Changes to a minibinder against a glyoxalase-related protein

The target is a glyoxalase-related protein domain-containing protein from Pseudomonadota.

Target sequence: MTQPTLDTIKAQAKALRQALQARGTVVSHAQALELIARQHGARDWNTLHARLVQRNAPPELALGDRVTGRYLGQAYSGEIVGLSGQAGHRHVEIALDQPVDVVRFDSFSNWRHRLRGTLNQENRSHRRTSDGKPHLTVERA

Starting binder: SSEEEIERAAKQFLKEARRIARRASKGQAARARRSIRRRARPIARKAEAAGNEELERHFALVVLDLLDDIEDD

Predicted structure:
């Protein structure tokens, strides 16, 4: 059995809420998270969240590490060339193997050769797009 | 067309917003972000009013990329 990720659990809670709403039962997002937590054997959401953060803690990033991920929806690969801060608030700078164009207008483009971000303990940026995705994700290659 | 006008405005906005981001010294990040968001709002409203979801989404990404380039205080 594959261990769930935080993103998977949040997706399950959203799906549960939608399914209950379709049957005439309205629950909040928080209530759905509590129900999903109990399905996974935790007493409450805070308990499940703590387990997932501990279990899904990625290997510690280091200068020179090869990394992959997404930036504003664009896949990238590169090398860590800057790293500072503490666990949970780690500042990273990544030199890209190939530049990414984060803007696709007909009349201009905006190429990035380096990415910068501040990462939580899951190696994801704290800021999110309107659809809930982190601006930057980082995984060791 | 209105889409061409919106793209022209977005291009001018990007030039000015990059200038704002470059000028922001330590301690000015919040002011720079507010200034960029304020200037972006009428363009975002025009894209929304035009009903062009792709243009609206792409402009939102321009704004997010600019804001990500400003270091926190």

All structures and binding outcomes here are predictions from modeled interfaces, not measurements.

The first design changes binder Leu14 to Phe, in helix 1, where the leucine rests against target Phe108. Predicted affinity increases greatly, and this design becomes the incumbent. The ring reaches both Phe108 and Asn110 of the target, and binder Ala10 and Val62 now also meet Phe108. Fuller enclosure of that aromatic side chain probably outweighs the hydrogen bonds lost at binder Arg18 and His58.

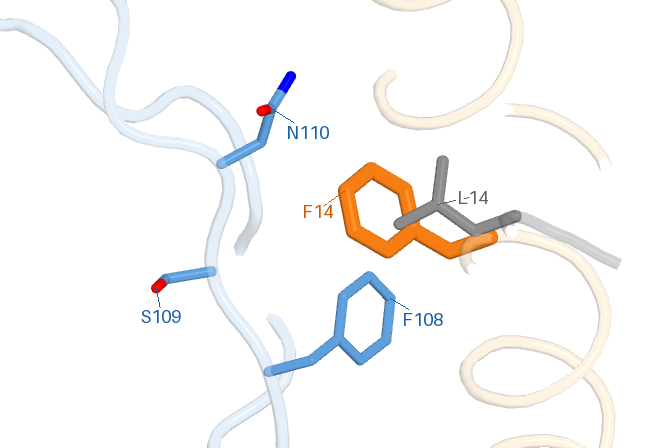
Leu14 to Phe beside target Phe108, Ser109 and Asn110, with the old side chain gray, the new one orange and target residues blue. Each close-up shows one of several predicted models, with close polar atoms joined by dashes; only those that persist from model to model count as bonds in the text.

Next comes binder Arg57 to His, at a helix 3 position without lasting target contact. Predicted affinity decreases sharply. No reliable bound arrangement emerges, and the contacts do not explain why.

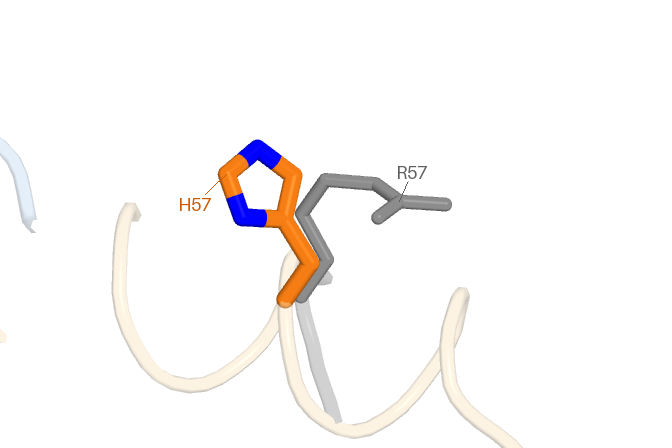
Arg57 to His, overlaid on the earlier pose, with no target residue near enough to draw.

In helix 1, binder Glu7 lies against target Phe105, and the change is Glu7 to Asp. The result is a large decrease in predicted affinity. Aspartate keeps that contact and hydrogen-bonds to target Ser107, while binder Asp68 and Asp69 lose contacts with target Tyr71 and Arg116. Those distant losses may matter, but nothing local accounts for the drop.

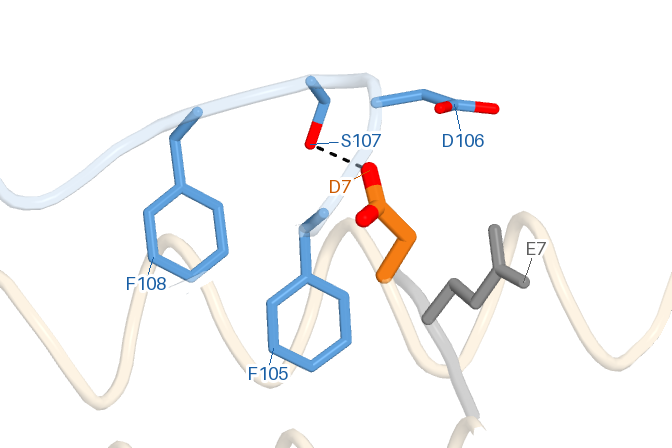
Residue 7 as Glu and Asp, near target Phe105, Asp106, Ser107 and Phe108.

Binder Asp68, late in helix 3, touches target Tyr71 and His135 and hydrogen-bonds to the histidine. With Asp68 to Asn, predicted affinity is essentially unchanged, and the incumbent stays. The amide hydrogen-bonds to both residues, suggesting that a short polar group can serve here without a charge.

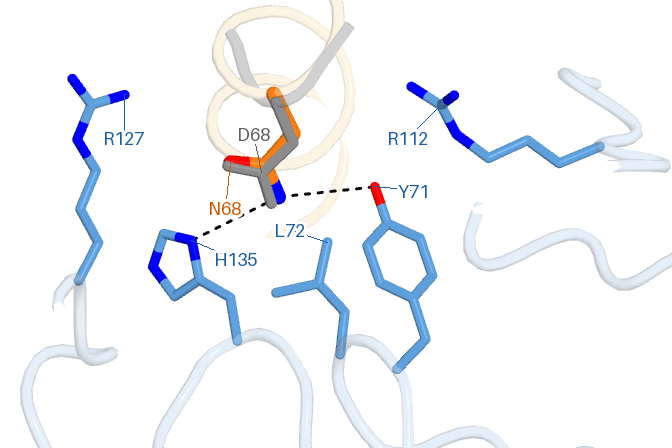
Asp68 to Asn among target Tyr71, Arg112, Arg127 and His135.

The following design takes binder Leu64 to Phe, replacing a helix 3 side chain that sits against target Leu72 and His135. Predicted affinity decreases markedly. The complex has no dependable pose, so it is only a guess that the rigid ring fits poorly where leucine lies.

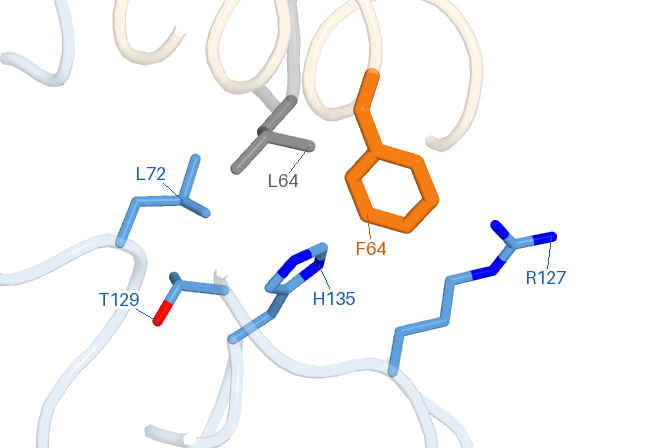
Leu64 to Phe near target Leu72, Arg127, Thr129 and His135.

Binder Arg18 in helix 1 only grazes target Asn110 in the incumbent. On changing Arg18 to Lys, predicted affinity decreases. Lysine does hydrogen-bond to Asn110, but binder Phe59, Val62 and Leu64 lose their packing with target Phe105, Val103 and His135, respectively. The new contacts, here and along helix 3, apparently do not repay that loss.

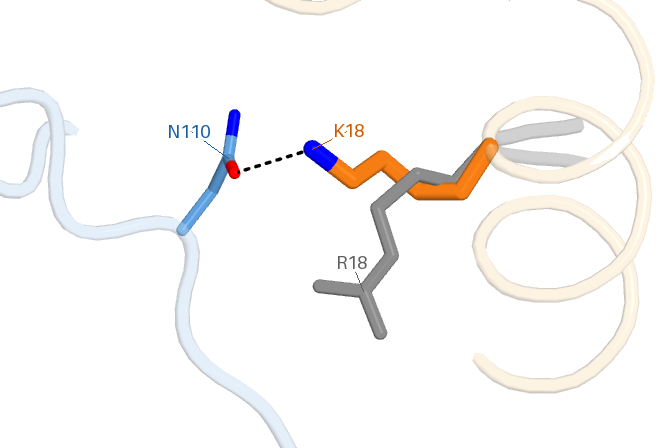
Arg18 to Lys next to target Asn110.

Binder Leu64 to Arg returns to the side chain that meets target Leu72 and His135. Predicted affinity decreases steeply, and the binder cannot be placed with confidence. Together with the phenylalanine result, this suggests a site suited to a moderately sized aliphatic group, and a positive charge near target Arg127 may add to the difficulty.

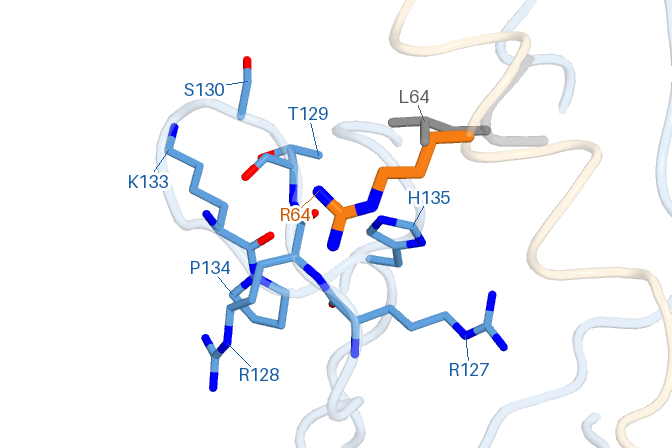
Leu64 to Arg, overlaid on the earlier pose, near target Arg127, Thr129, Lys133 and His135.

Binder Ala60 to Glu lengthens a helix 3 residue that has no consistent contact with the target. Predicted affinity increases, making this the incumbent, with Phe14 and Glu60 both carried forward. Glutamate lies against target Ser130 and hydrogen-bonds to its side chain and backbone, while binder Leu61 picks up target Leu72. The carboxylate likely anchors a loop that alanine cannot reach.

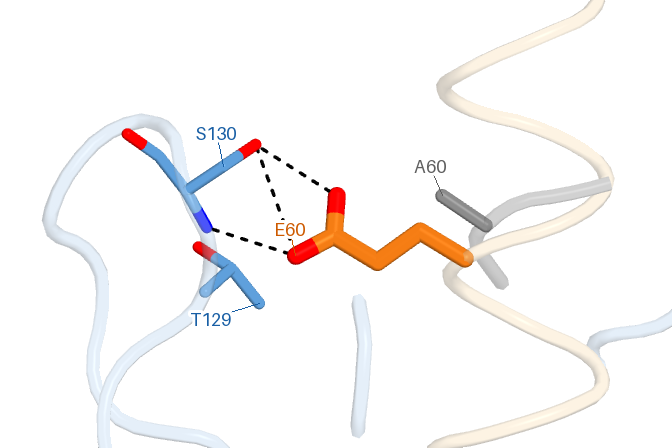
Ala60 to Glu beside target Thr129 and Ser130.

In the binder's terminal loop, Asp72 just brushes target Thr118, and the change is Asp72 to His. Here predicted affinity decreases. Histidine settles against target Arg116 and the binder shifts, costing Ala10 and Lys11 contacts with target Phe108 and Ser107. Removing an acid near several target arginines may also be unfavorable.

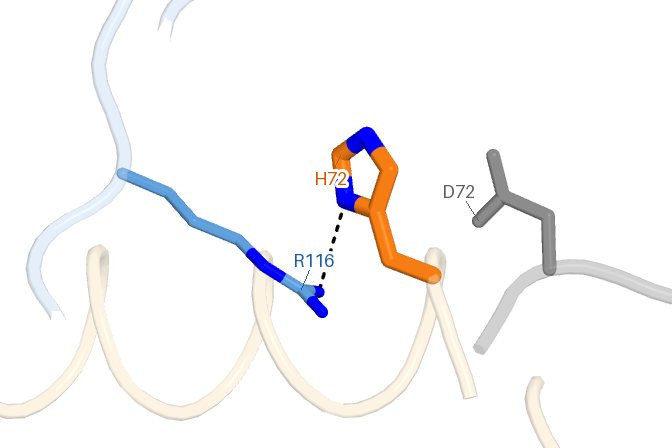
Asp72 to His near target Arg116, with the old binder overlaid on the new pose.

Binder Glu7 to Asp is now made in the current incumbent, where the glutamate touches target Phe105 and hydrogen-bonds to the Asp106 backbone and to both backbone and side chain of Ser107. Predicted affinity holds about level, and Glu7 stays. Aspartate preserves most of this, although the Ser107 backbone loses its bonds to binder residues 7 and 11. Given the earlier large drop, the cost of this shortening seems to depend on the rest of the interface.

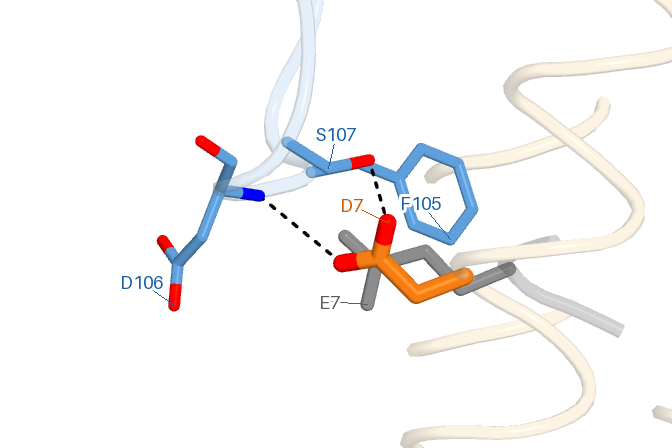
Glu7 to Asp alongside target Phe105, Asp106 and Ser107.

Binder Glu56 to Ala trims a helix 3 side chain that does not regularly meet the target. There is no appreciable change in predicted affinity, and the incumbent is retained. Alanine makes no steady contact either, consistent with a position outside the interface.

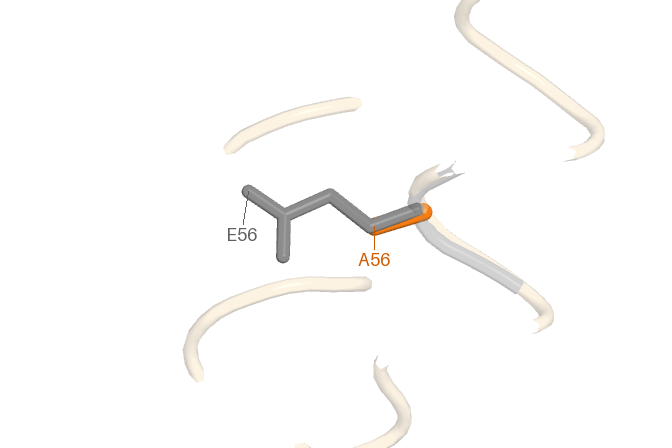
Glu56 to Ala, with no target residue within drawing range.

The next change, binder Asp68 to Glu, extends the acid that leans on and hydrogen-bonds to target His135. Predicted affinity decreases substantially. Glutamate loses the histidine and only skims target Arg116, and some binder contacts with target Phe105, Ser107 and Phe108 disappear. Since asparagine is tolerated, length appears to matter more than charge.

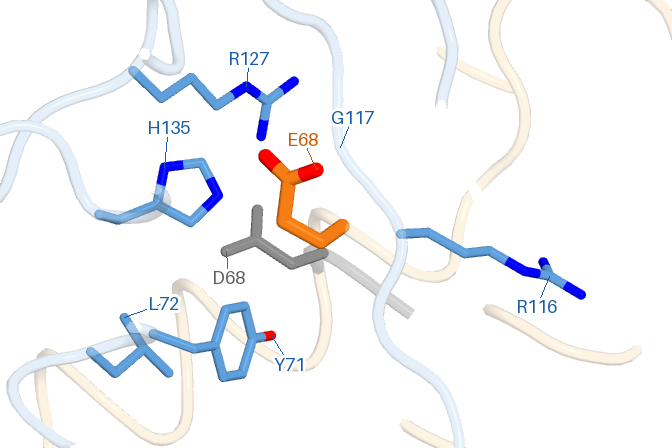
Asp68 to Glu near target Tyr71, Arg116, Arg127 and His135.

Binder Leu61 in helix 3 contacts target Leu72. With Leu61 to Tyr, predicted affinity decreases. Tyrosine keeps Leu72 and adds target Arg104 and Thr129, but binder Leu64 loses Thr129 and Asp69 no longer lies against target Arg112. The larger ring may gain its contacts at the expense of other helix 3 residues.

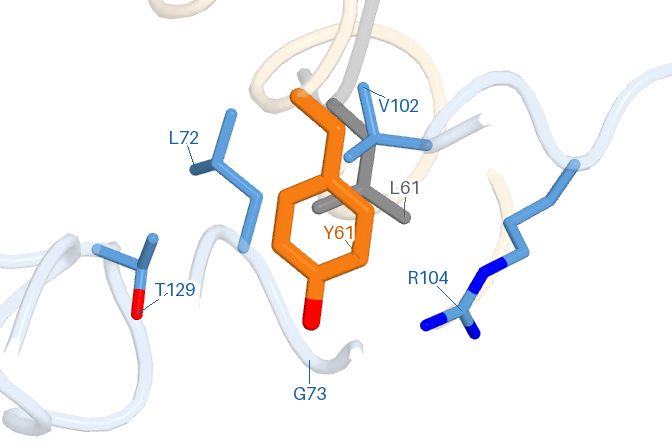
Leu61 to Tyr among target Leu72, Val102, Arg104 and Thr129.

A turn earlier, binder His58 sits against target Arg104 and Phe105, and the change is His58 to Tyr. A large decrease in predicted affinity follows. Tyrosine leaves Phe105, packs along target residues 102 to 104 and hydrogen-bonds to the Val102 and Val103 backbone. The binder moves, and its Ala10 and Lys11 lose contacts with target Phe108 and Ser107, so accommodating the longer ring probably pulls helix 1 out of register.

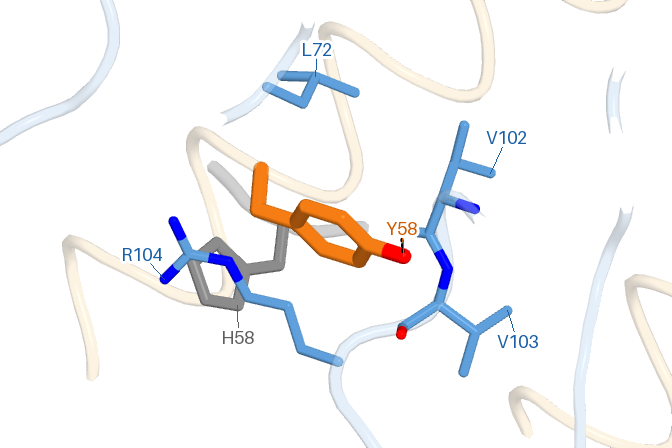
His58 to Tyr near target Leu72, Val102, Val103 and Arg104, with the old binder overlaid on the new pose.

Binder Glu60 to Ser replaces the carboxylate that hydrogen-bonds to target Ser130. Predicted affinity decreases by a wide margin. Serine has no persistent target contact, presumably because it is too short to bridge the gap, and binder Phe59 also loses target Phe105.

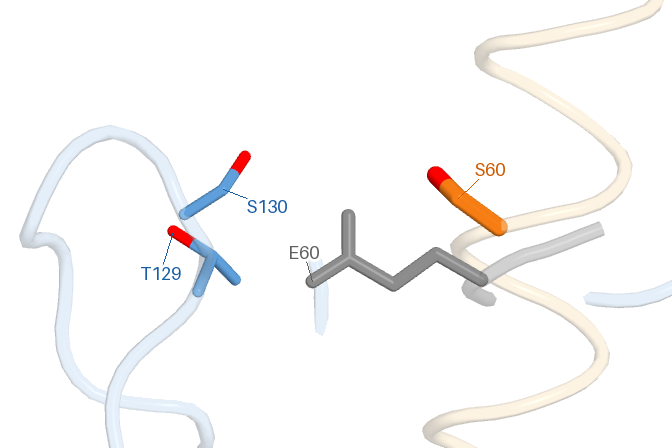
Glu60 to Ser facing target Thr129 and Ser130.

Binder Glu7 to Phe puts a ring in place of the acid that touches target Phe105 and bonds to Asp106 and Ser107. Predicted affinity decreases. Phenylalanine still meets Phe105 but cannot make those hydrogen bonds, and binder Ala10 loses both target Phe105 and Phe108. The position seems to benefit from a polar tip despite its aromatic neighbor.

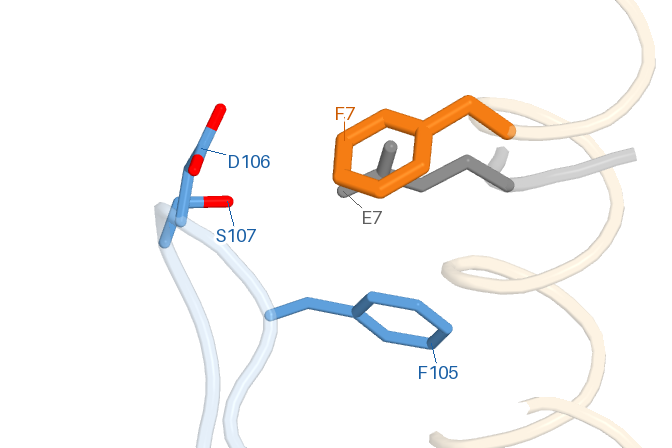
Glu7 to Phe beside target Phe105, Asp106 and Ser107.

Binder Glu60 to Asp keeps the charge but shortens the side chain that holds target Ser130. Predicted affinity decreases strongly. Aspartate hardly reaches the serine, and a new salt bridge from binder Asp68 to target Arg127 does not compensate. Taken with alanine and serine, this points to glutamate's reach as the important property.

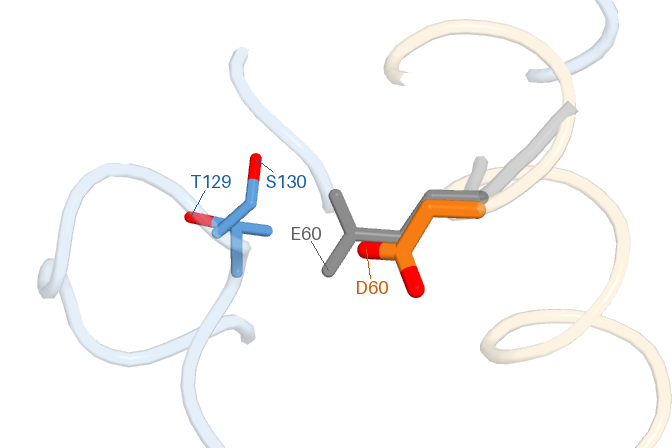
Glu60 to Asp near target Thr129 and Ser130.

Binder Phe59 to Tyr adds a hydroxyl to a helix 3 ring that rests on target Phe105. The decrease in predicted affinity is large. Tyrosine keeps no stable contact with the target, perhaps because its hydroxyl is poorly accommodated in this nonpolar cluster.

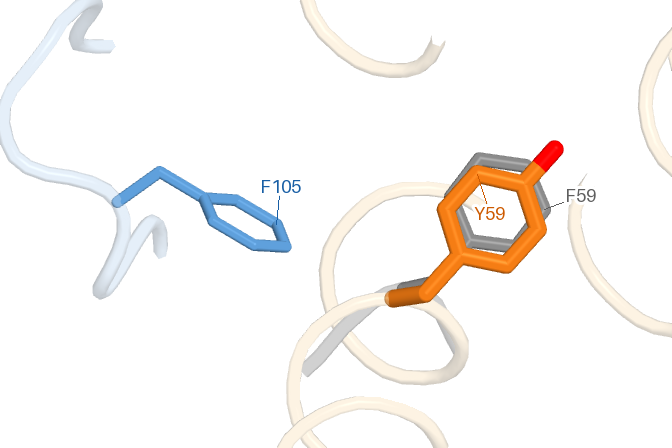
Phe59 to Tyr next to target Phe105.

The best design overall carries Leu14 to Phe and Ala60 to Glu. Its modeled interface is confident, and its predicted affinity is far higher than that of the starting binder.

Final binder: SSEEEIERAAKQFFKEARRIARRASKGQAARARRSIRRRARPIARKAEAAGNEELERHFELVVLDLLDDIEDD

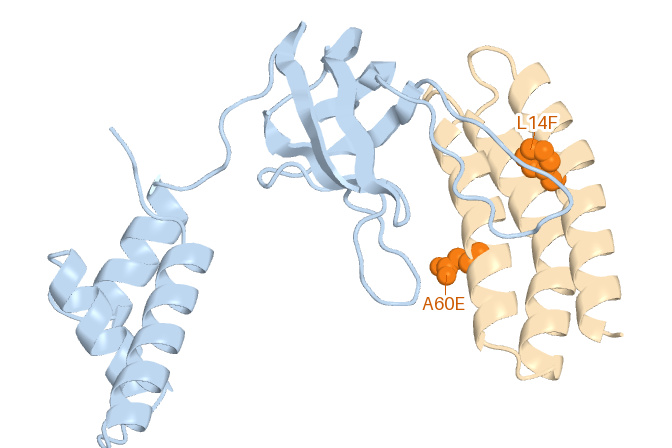
The final complex, with the target pale blue, the binder pale orange and the side chains that differ from the start as orange spheres.

The predictions favor a binder that encloses target Phe105 and Phe108 between helices 1 and 3. Phe14 and Phe59 supply aromatic surface, supported by binder Ala10, Lys11, Leu55, His58 and Val62, while Glu7 bonds to the edge of the same target loop. Along helix 3, they favor leucines at 61 and 64 against target Leu72, a glutamate at 60 long enough to reach target Ser130, and a short polar residue, Asp or Asn, at 68 for target His135. Binder Asp65 and Asp69 form modeled salt bridges with target Arg112, and Asp69 also with Arg116, although neither binder position is varied here.

The predictions argue against tyrosine at binder positions 58, 59 and 61, a ring or a positive charge at 64, shorter residues at 60, glutamate at 68 and phenylalanine at 7. Aspartate at 7 is neutral at best, and Arg18, Arg57 and Asp72 fare better than their tested replacements despite having little direct contact. Added contacts appear to help only when the packing around the target's phenylalanines and the fit of helix 3 are preserved.